# A nanobody's interface with a GyrI-like protein

The target is the GyrI-like small molecule binding domain-containing protein from Syntrophobacter fumaroxidans.

Target sequence: MEPAAGVLVTTIDFKKQHKDLYRPPAGWPVLVDVPAMVFLMADGRGDPTKTPEFARTVETLFGIAYSLKSTFKKAGTFPDFVVPPLECLWWTDDSSSFSFRDLHSWRWTLMIRQPEHVEPVMVAEARKQLMVKKKDRALPDVRLEACEEGPAVQALHVGAYCDEHRTIEKMHALMMENGWIARGKHHEIYLNDPRRTVPEKLKTILRQPISRNE

Starting nanobody, numbered sequentially along the chain: QVQLVESGGGSVQAGGSLRLSCVASGDILSIKIYGWFRQAPGKEREGVAALIYALFKTYYADSVKGRFTVSLDNAKNTVYLQMNSLKPEDTALYYCAAVRARHPFGSGSDDWEYWGQGTQVTVSA

This is the structural model for those sequences.
Amino acid sequence: MEPAAGVLVTTIDFKKQHKDLYRPPAGWPVLVDVPAMVFLMADGRGDPTKTPEFARTVETLFGIAYSLKSTFKKAGTFPDFVVPPLECLWWTDDSSSFSFRDLHSWRWTLMIRQPEHVEPVMVAEARKQLMVKKKDRALPDVRLEACEEGPAVQALHVGAYCDEHRTIEKMHALMMENGWIARGKHHEIYLNDPRRTVPEKLKTILRQPISRNE
Amino acid sequence: QVQLVESGGGSVQAGGSLRLSCVASGDILSIKIYGWFRQAPGKEREGVAALIYALFKTYYADSVKGRFTVSLDNAKNTVYLQMNSLKPEDTALYYCAAVRARHPFGSGSDDWEYWGQGTQVTVSA
């Protein structure tokens, strides 16, 4: 008996499986409940437009993600997955590291969501393989970490990144109307590649975890 | 293209309170960081408080922590500095300042771009 060619091992595509999280209405903030997710993560700091570290870290994360995808396709033991969008947490250190004279204190955590069957040893192996392939032993550290944001306000921003304040203002208004307090870190999900998309057509999900202050 | 106008300064006894206001006008939707600075006679201007709007974060100089609070009223485009338990050492000209967006794929500034004219705070012993 042949293995059924129609055994439906559905390719994992988080954007299609979780439309409430990945397809919010444009410019219209909503409350969502963000479940636990697992991410490739890498930390860094400073203005990405002034240093190459951000771009290099993005390339490393995607390199590892596609290496994992290729490994799973070859092994056949786990479903294939669509590499999901790049995400970033924007945050600052505590007040002791803020500088009124040097506004480069911003921190970022770049992330790519992973399917649940990805394990830390697989990430470490993929990173080692990428180091050999690129002949670069100083690749950014990449970890696998679970994160659960819980209740959050999010909105789809359509347009240039420098105009995000327009969408952020609407998110803040919804929070103020409901008495919700900001929690956690500012979260951005980049649905298109800025190198291939004109600014006015960029789509970015903005997400702010909240608490009901109760 | 942003104008900042401070008000609310004045004279107060030590231990008293004042609330400074800074009304922002112009292209204010591009502002990501508001700050309060002060300059006492013969001293360099120093940072007092900052608010990073998109991150819901506030920062304070050590000398004012626990006594001063920075806040924003978006409906009035007004940044406040609530100053409690004032000391003679807090006597200074207080300035509001602002910085435009710093997005990873967009432009921003490394320095405070916009400044108000200042409002005087005098704290008598």

Every structure and binding outcome here comes from computation, and none from experiment.

## CDR2 and the neighbouring loops

The first variant, Y53I+F56L, changes CDR2 of the starting design, which is our initial template. Binder Tyr53 rests on the target's helical residues Ile168 and His172, while binder Phe56 meets target His172, Met175, Ala182 and Gln208. The predicted binding call is a loss. The variant cannot be placed reliably on the target, so its contacts are unknown. Aliphatic side chains may cover this surface less well than rings, though either mutation could be responsible.

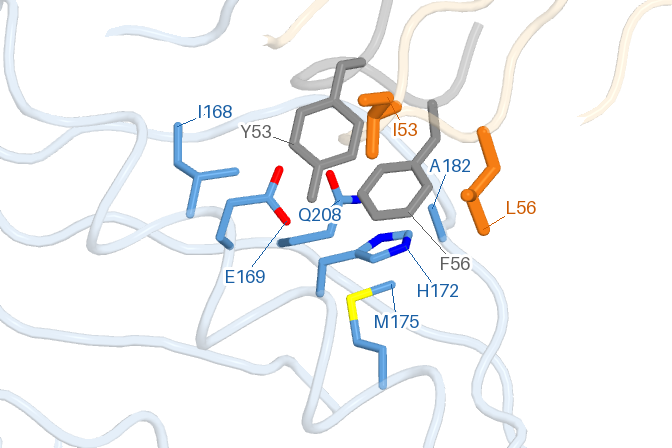
Y53I+F56L near target Ile168, His172, Met175 and Gln208, with old side chains gray, new ones orange and target residues blue. Here and below, any dashes link polar atoms that lie close in one sampled model; a bond that most other predictions lack is treated as absent in the text.

I33V+G106L alters CDR1 and CDR3, where binder Ile33 only grazes target Trp106 and binder Gly106 grazes target Thr49. Predicted affinity is essentially unaltered. Val33 now lies against target Trp106, and Leu106 reaches target Asp47, Pro48, Trp90 and Trp106. However, binder Tyr59 loses target Ser95, and binder His103 stops packing against target Glu164. The gains and losses may cancel, and the template stays.

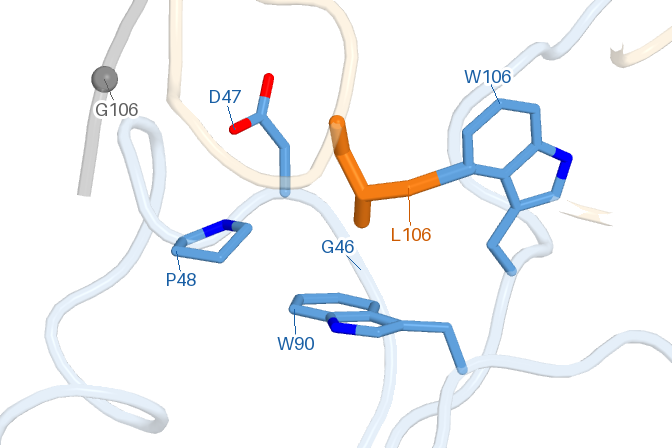
G106L among target Asp47, Pro48, Trp90 and Trp106, with the old binder laid onto the new pose.

A50W+Y53H replaces binder Ala50, which sits against target Phe98 and Phe100, along with Tyr53 on the helix. Engineered into the template, the pair is predicted to loosen binding. No dependable pose emerges. Tryptophan may be too bulky for alanine's space, or histidine too small and polar to replace tyrosine; this variant cannot separate the two.

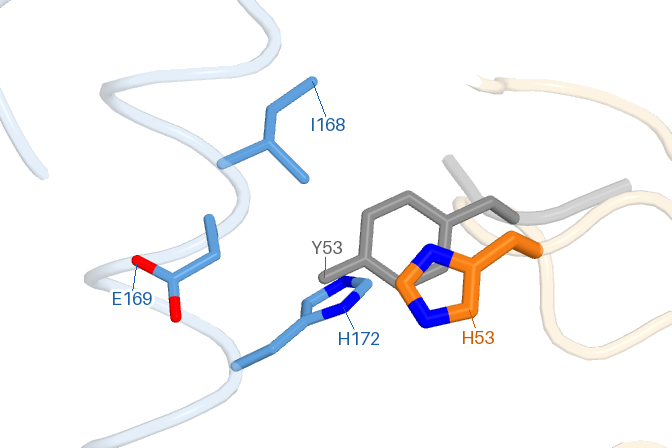
Y53H beside target Ile168, Glu169 and His172.

I52Y+Y53S changes binder Ile52, which contacts target Phe98 and Trp106, and removes the Tyr53 ring from target Ile168 and His172. If both are introduced, the computed verdict is impairment, again without a trustworthy pose. The failing variants so far all replace Tyr53, which makes it a suspect, but each carries another mutation that could explain the result.

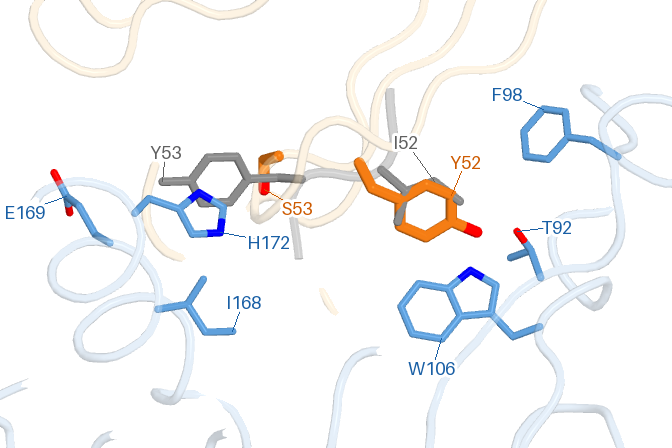
I52Y+Y53S laid onto the earlier design's pose, near target Phe98, Trp106, Ile168 and His172.

## CDR3 and CDR1

In K32N+D110G, binder Lys32 starts with only marginal contact to target Glu164 and His165. Binder Asp110 forms a salt bridge with target Lys50 and both hydrogen-bonds to and leans on target His104, but it also lies near the like-charged target Asp47. The pair is predicted to be an improvement and becomes the template. Asn32 merely brushes target Trp106, while the Gly110 backbone hydrogen-bonds to target His104 and the backbone of target Leu103. Relieving repulsion and letting the main chain approach may outweigh the lost salt bridge, although neither mutation is tested alone.

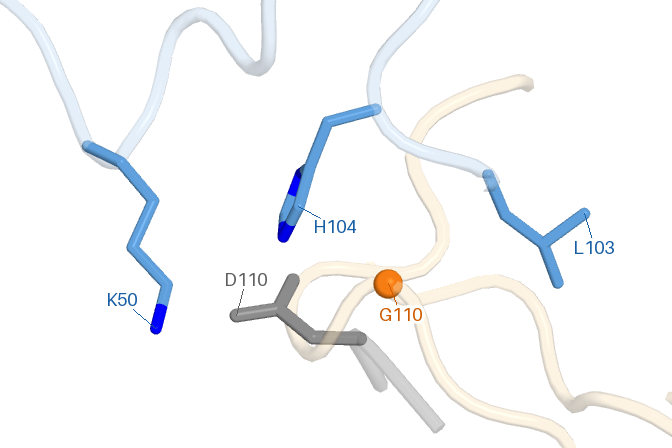
D110G beside target Lys50, Leu103 and His104.

V99A+F105M acts on CDR3, where binder Val99 touches target Leu103 and binder Phe105 touches target Trp90 in the current template. The modelled binding call is no real change. Ala99 nearly loses Leu103, while Met105 settles against target Phe54, Tyr161 and Tyr190. A flexible methionine seems able to stand in for the ring, but the pair is not kept.

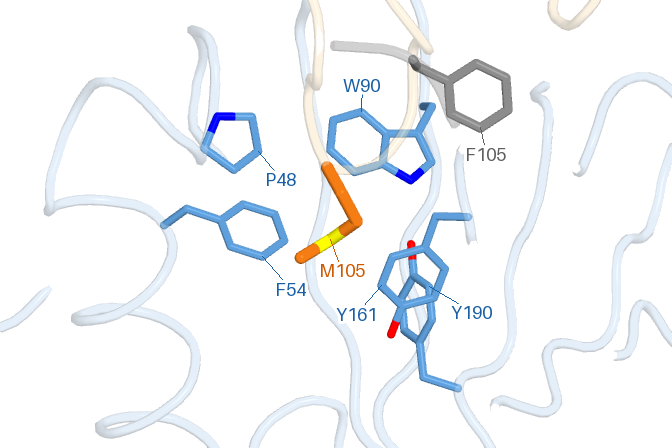
F105M among target Phe54, Trp90, Tyr161 and Tyr190, with the old binder laid onto the new pose.

H103F replaces binder His103, which lies against target Tyr161. Expected affinity is about the same, so histidine stays. Phe103 finds no consistent partner on the target, which suggests that the histidine's contact contributes little.

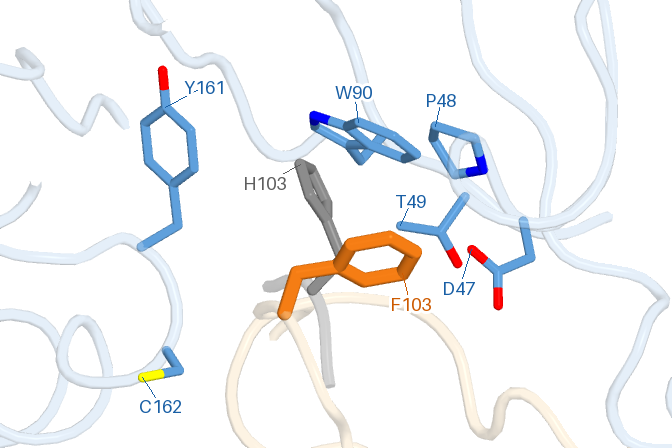
H103F near target Pro48, Trp90, Tyr161 and Cys162.

H103F+F105K repeats that mutation and also replaces binder Phe105, the neighbour of target Trp90. In the template, the pair is predicted to roughly preserve binding. Phe103 now meets target Trp106, and Lys105 runs along target Tyr161 and Tyr190 to form salt bridges with target Glu164 and Glu188. Stripping water from charged groups is costly, which may explain why these bridges bring no net benefit. The template is unchanged.

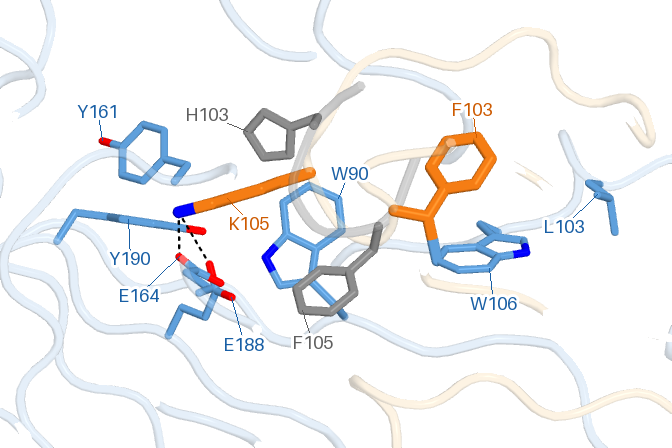
H103F+F105K near target Trp106, Tyr161, Glu164, Glu188 and Tyr190, with the old binder laid onto the new pose.

L29D+K57Q changes binder Leu29 in CDR1, which rests on target His165 and hydrogen-bonds to it through the backbone, and binder Lys57 in CDR2, which skims target Gly184. With these introduced, the predicted verdict is improvement, and both are carried forward. Asp29 keeps the backbone bond and adds a salt bridge to target Arg166, while Gln57 only skims target Trp91, Thr92 and Gly184. The new charge pair is a plausible cause, but the mutations share the credit, and both make the binder more negative.

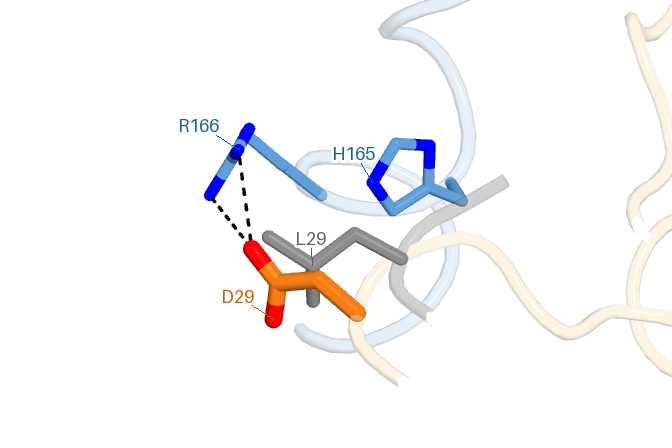
L29D beside target His165 and Arg166.

## The CDR2 tip and the surface around target Trp90

L55F+F56P changes the tip of CDR2. Binder Leu55 nestles among target Trp90, Trp91, Trp106 and His186, and binder Phe56 now spans target Ile168, Met171, His172, Met175, Ala182 and Gln208. Computationally, the pair is a setback. Phe55 keeps similar company, trading Trp91 for Thr92, but Pro56 retains only Ala182, and binder Tyr53 loses its backbone hydrogen bond to target His172. Proline probably leaves the helix uncovered and may distort the loop, although Phe55 could also contribute.

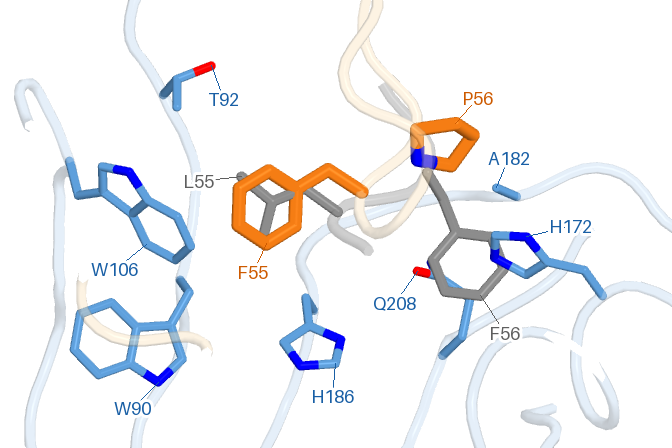
L55F+F56P among target Trp90, Trp106, His172, Ala182 and His186.

Y53W changes binder Tyr53 alone, which here contacts target Ile168, Glu169 and His172, with a backbone hydrogen bond to the last. The predicted binding call is no appreciable change, and tyrosine stays. Trp53 keeps both the packing and the bond at His172, though it gives up the other helix contacts and binder Leu55 slips off target Trp106. A large aromatic against His172 may be what this position needs.

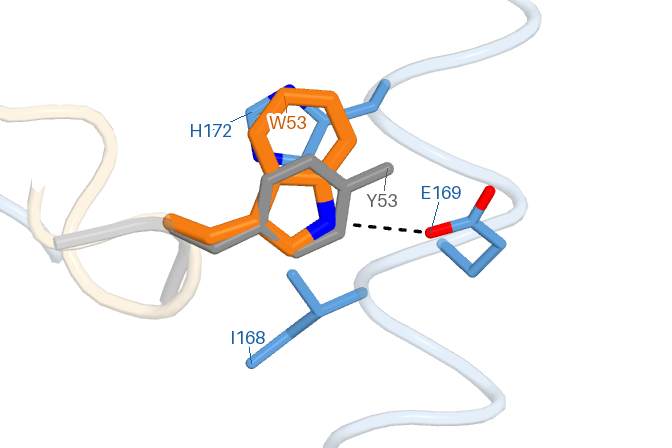
Y53W beside target Ile168, Glu169 and His172.

F105Y adds a hydroxyl to binder Phe105, now in contact with target Pro48, Trp90 and Tyr161. Computed affinity is effectively unaltered, and the mutation is set aside. Tyr105 keeps Pro48 and Tyr161 but leaves Trp90. Together with the methionine and lysine variants, this suggests that the site accepts a range of long or aromatic side chains.

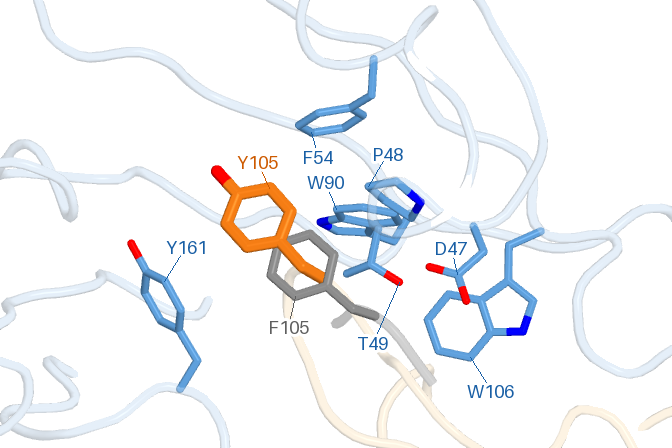
F105Y among target Pro48, Trp90, Trp106 and Tyr161.

L55K replaces only binder Leu55, in its cluster of target Trp90, Trp91, Trp106 and His186. Engineered into the template, it is predicted to loosen binding severely, and no reliable placement is found. Lysine probably puts a charge where a branched hydrocarbon fits, with no acidic partner among those neighbours. The same residue is tolerated at binder position 105, where glutamates are within reach.

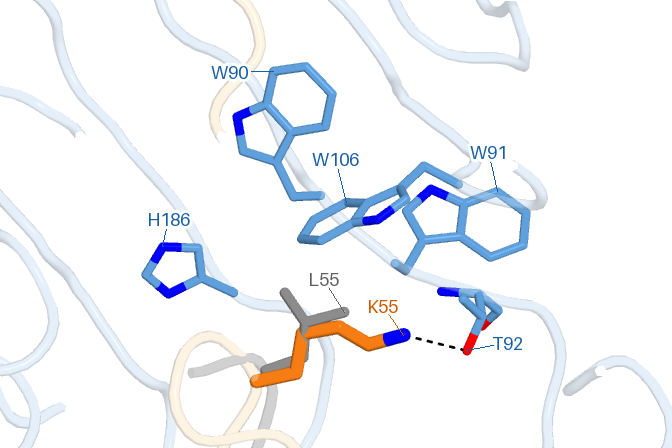
L55K among target Trp90, Trp91, Trp106 and His186.

## Target Trp106 and the His165 to His172 helix

A54I+S107I enlarges two small binder residues. Ala54 hardly reaches target Ile168 and His186, and Ser107 makes a backbone hydrogen bond to target His104. If both are introduced, the modelled verdict is improvement, and this variant becomes the template. Ile54 now presses against target Ile168, and Ile107 against target Leu103 and Trp106. Elsewhere, binder Ile52 picks up target Phe98 and binder Arg102 picks up target Cys162. Both isoleucines plausibly bury nonpolar surface that was poorly covered, though their separate shares are unknown.

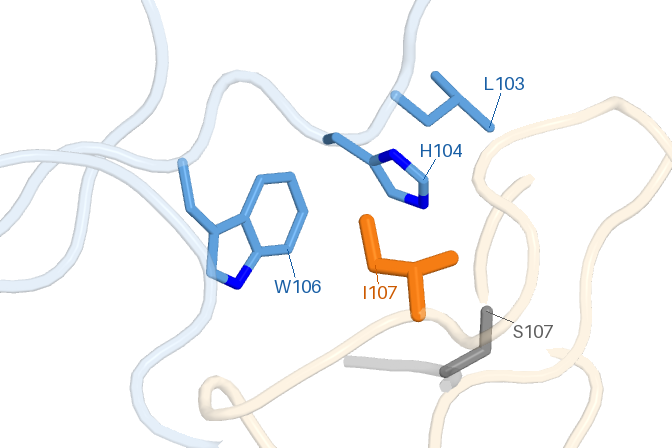
S107I beside target Leu103, His104 and Trp106.

Y53T shrinks binder Tyr53, which in this template lies against target Glu169 and His172 and keeps its backbone bond to His172. The mutation is predicted to be a major setback. Thr53 retains the bond but none of the packing. Binder Ile54 gains contacts with target Glu164 and His186, yet binder Asp29 and Asn74 lose hydrogen bonds to target His165 and Glu169, respectively, and binder Tyr59 leaves target Asp94. This single mutation isolates position 53: a large ring appears to seat the binder on the helix, consistent with tryptophan being tolerated and the smaller replacements faring poorly.

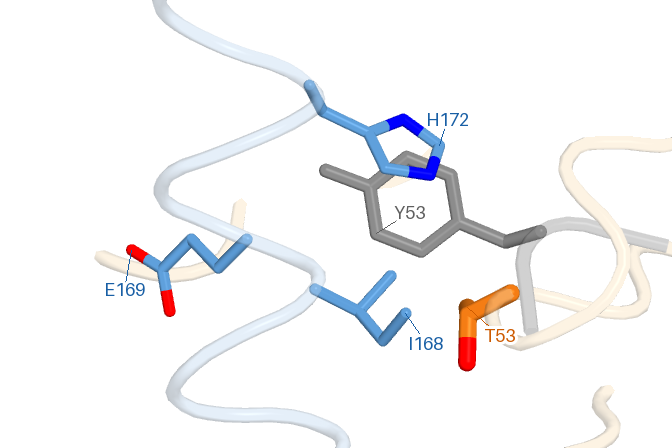
Y53T beside target Ile168, Glu169 and His172.

I54L moves the branch point of binder Ile54, which contacts target Ile168. The computed binding call is little or no change, so isoleucine remains. Leu54 touches target His165 as well as Ile168, and binder His103 gains target Trp90, while binder Tyr59 and Pro104 lose target Asp94 and Glu188, respectively. Either branched hydrocarbon appears to serve.

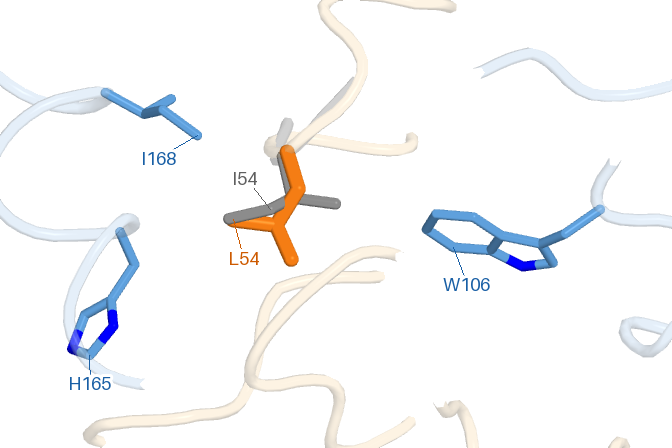
I54L among target Trp106, His165 and Ile168.

S30G removes the side chain of binder Ser30, which lies against target His165. Predicted affinity is improved, and the mutation is kept. Gly30 has only a faint contact with His165, and binder Tyr59 loses target Asp94, so the contacts do not explain the gain. Glycine might let CDR1 adopt a more comfortable backbone shape, but that is conjecture.

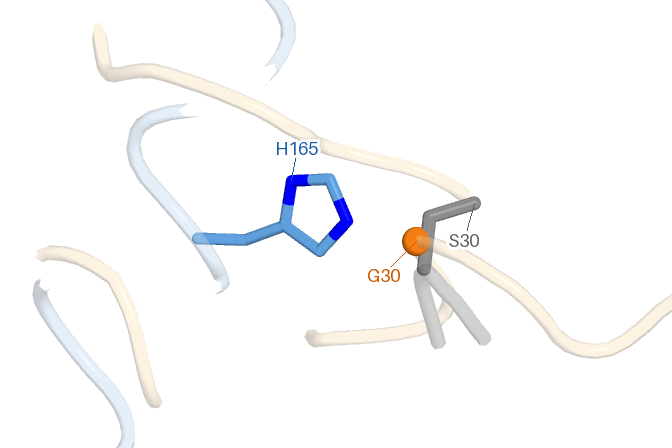
S30G beside target His165.

## The whole interface

The best design overall carries L29D, S30G, K32N, A54I, K57Q, S107I and D110G. It is predicted to bind far better than the starting nanobody, and its interface is modelled with confidence.

Final sequence: QVQLVESGGGSVQAGGSLRLSCVASGDIDGINIYGWFRQAPGKEREGVAALIYILFQTYYADSVKGRFTVSLDNAKNTVYLQMNSLKPEDTALYYCAAVRARHPFGIGSGDWEYWGQGTQVTVSA

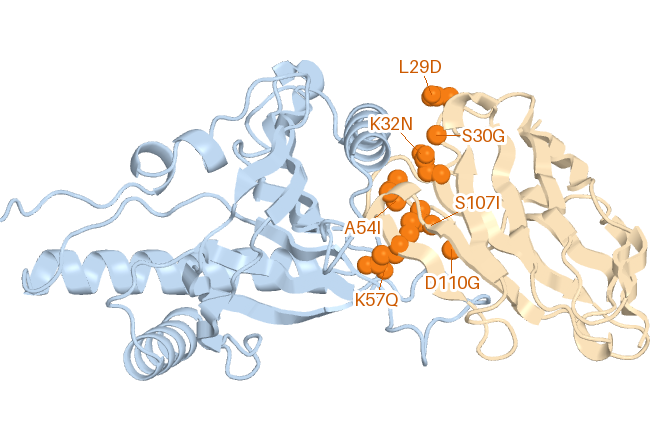
The final complex, with the target pale blue, the binder pale orange and side chains that differ from the start as orange spheres.

The predictions favor a hydrophobic CDR2 bridging the target's helix and its tryptophans. Single mutations give the firmest evidence: binder position 53 wants a large aromatic against target His172, and position 55 favors leucine among target Trp90, Trp91, Trp106 and His186. Paired mutations support keeping Phe56 across target Ile168 to Met175, and Ala50 and Ile52 against target Phe98.

Around this core, the models favor branched hydrocarbons at binder position 54, facing target Ile168, and at 107, facing target Leu103 and Trp106. They also favor aspartate at 29 near target Arg166 and glycine at 110, whose backbone bonds to target Leu103 and His104, though all of these arrive with partner mutations. Glycine at 30 helps on its own. Binder positions 103 and 105 tolerate the substitutions tried without rewarding them.

The predictions argue most strongly against a small side chain at binder position 53 or lysine at 55, and more tentatively against extra bulk at 50 or 52 and leucine or proline at 56.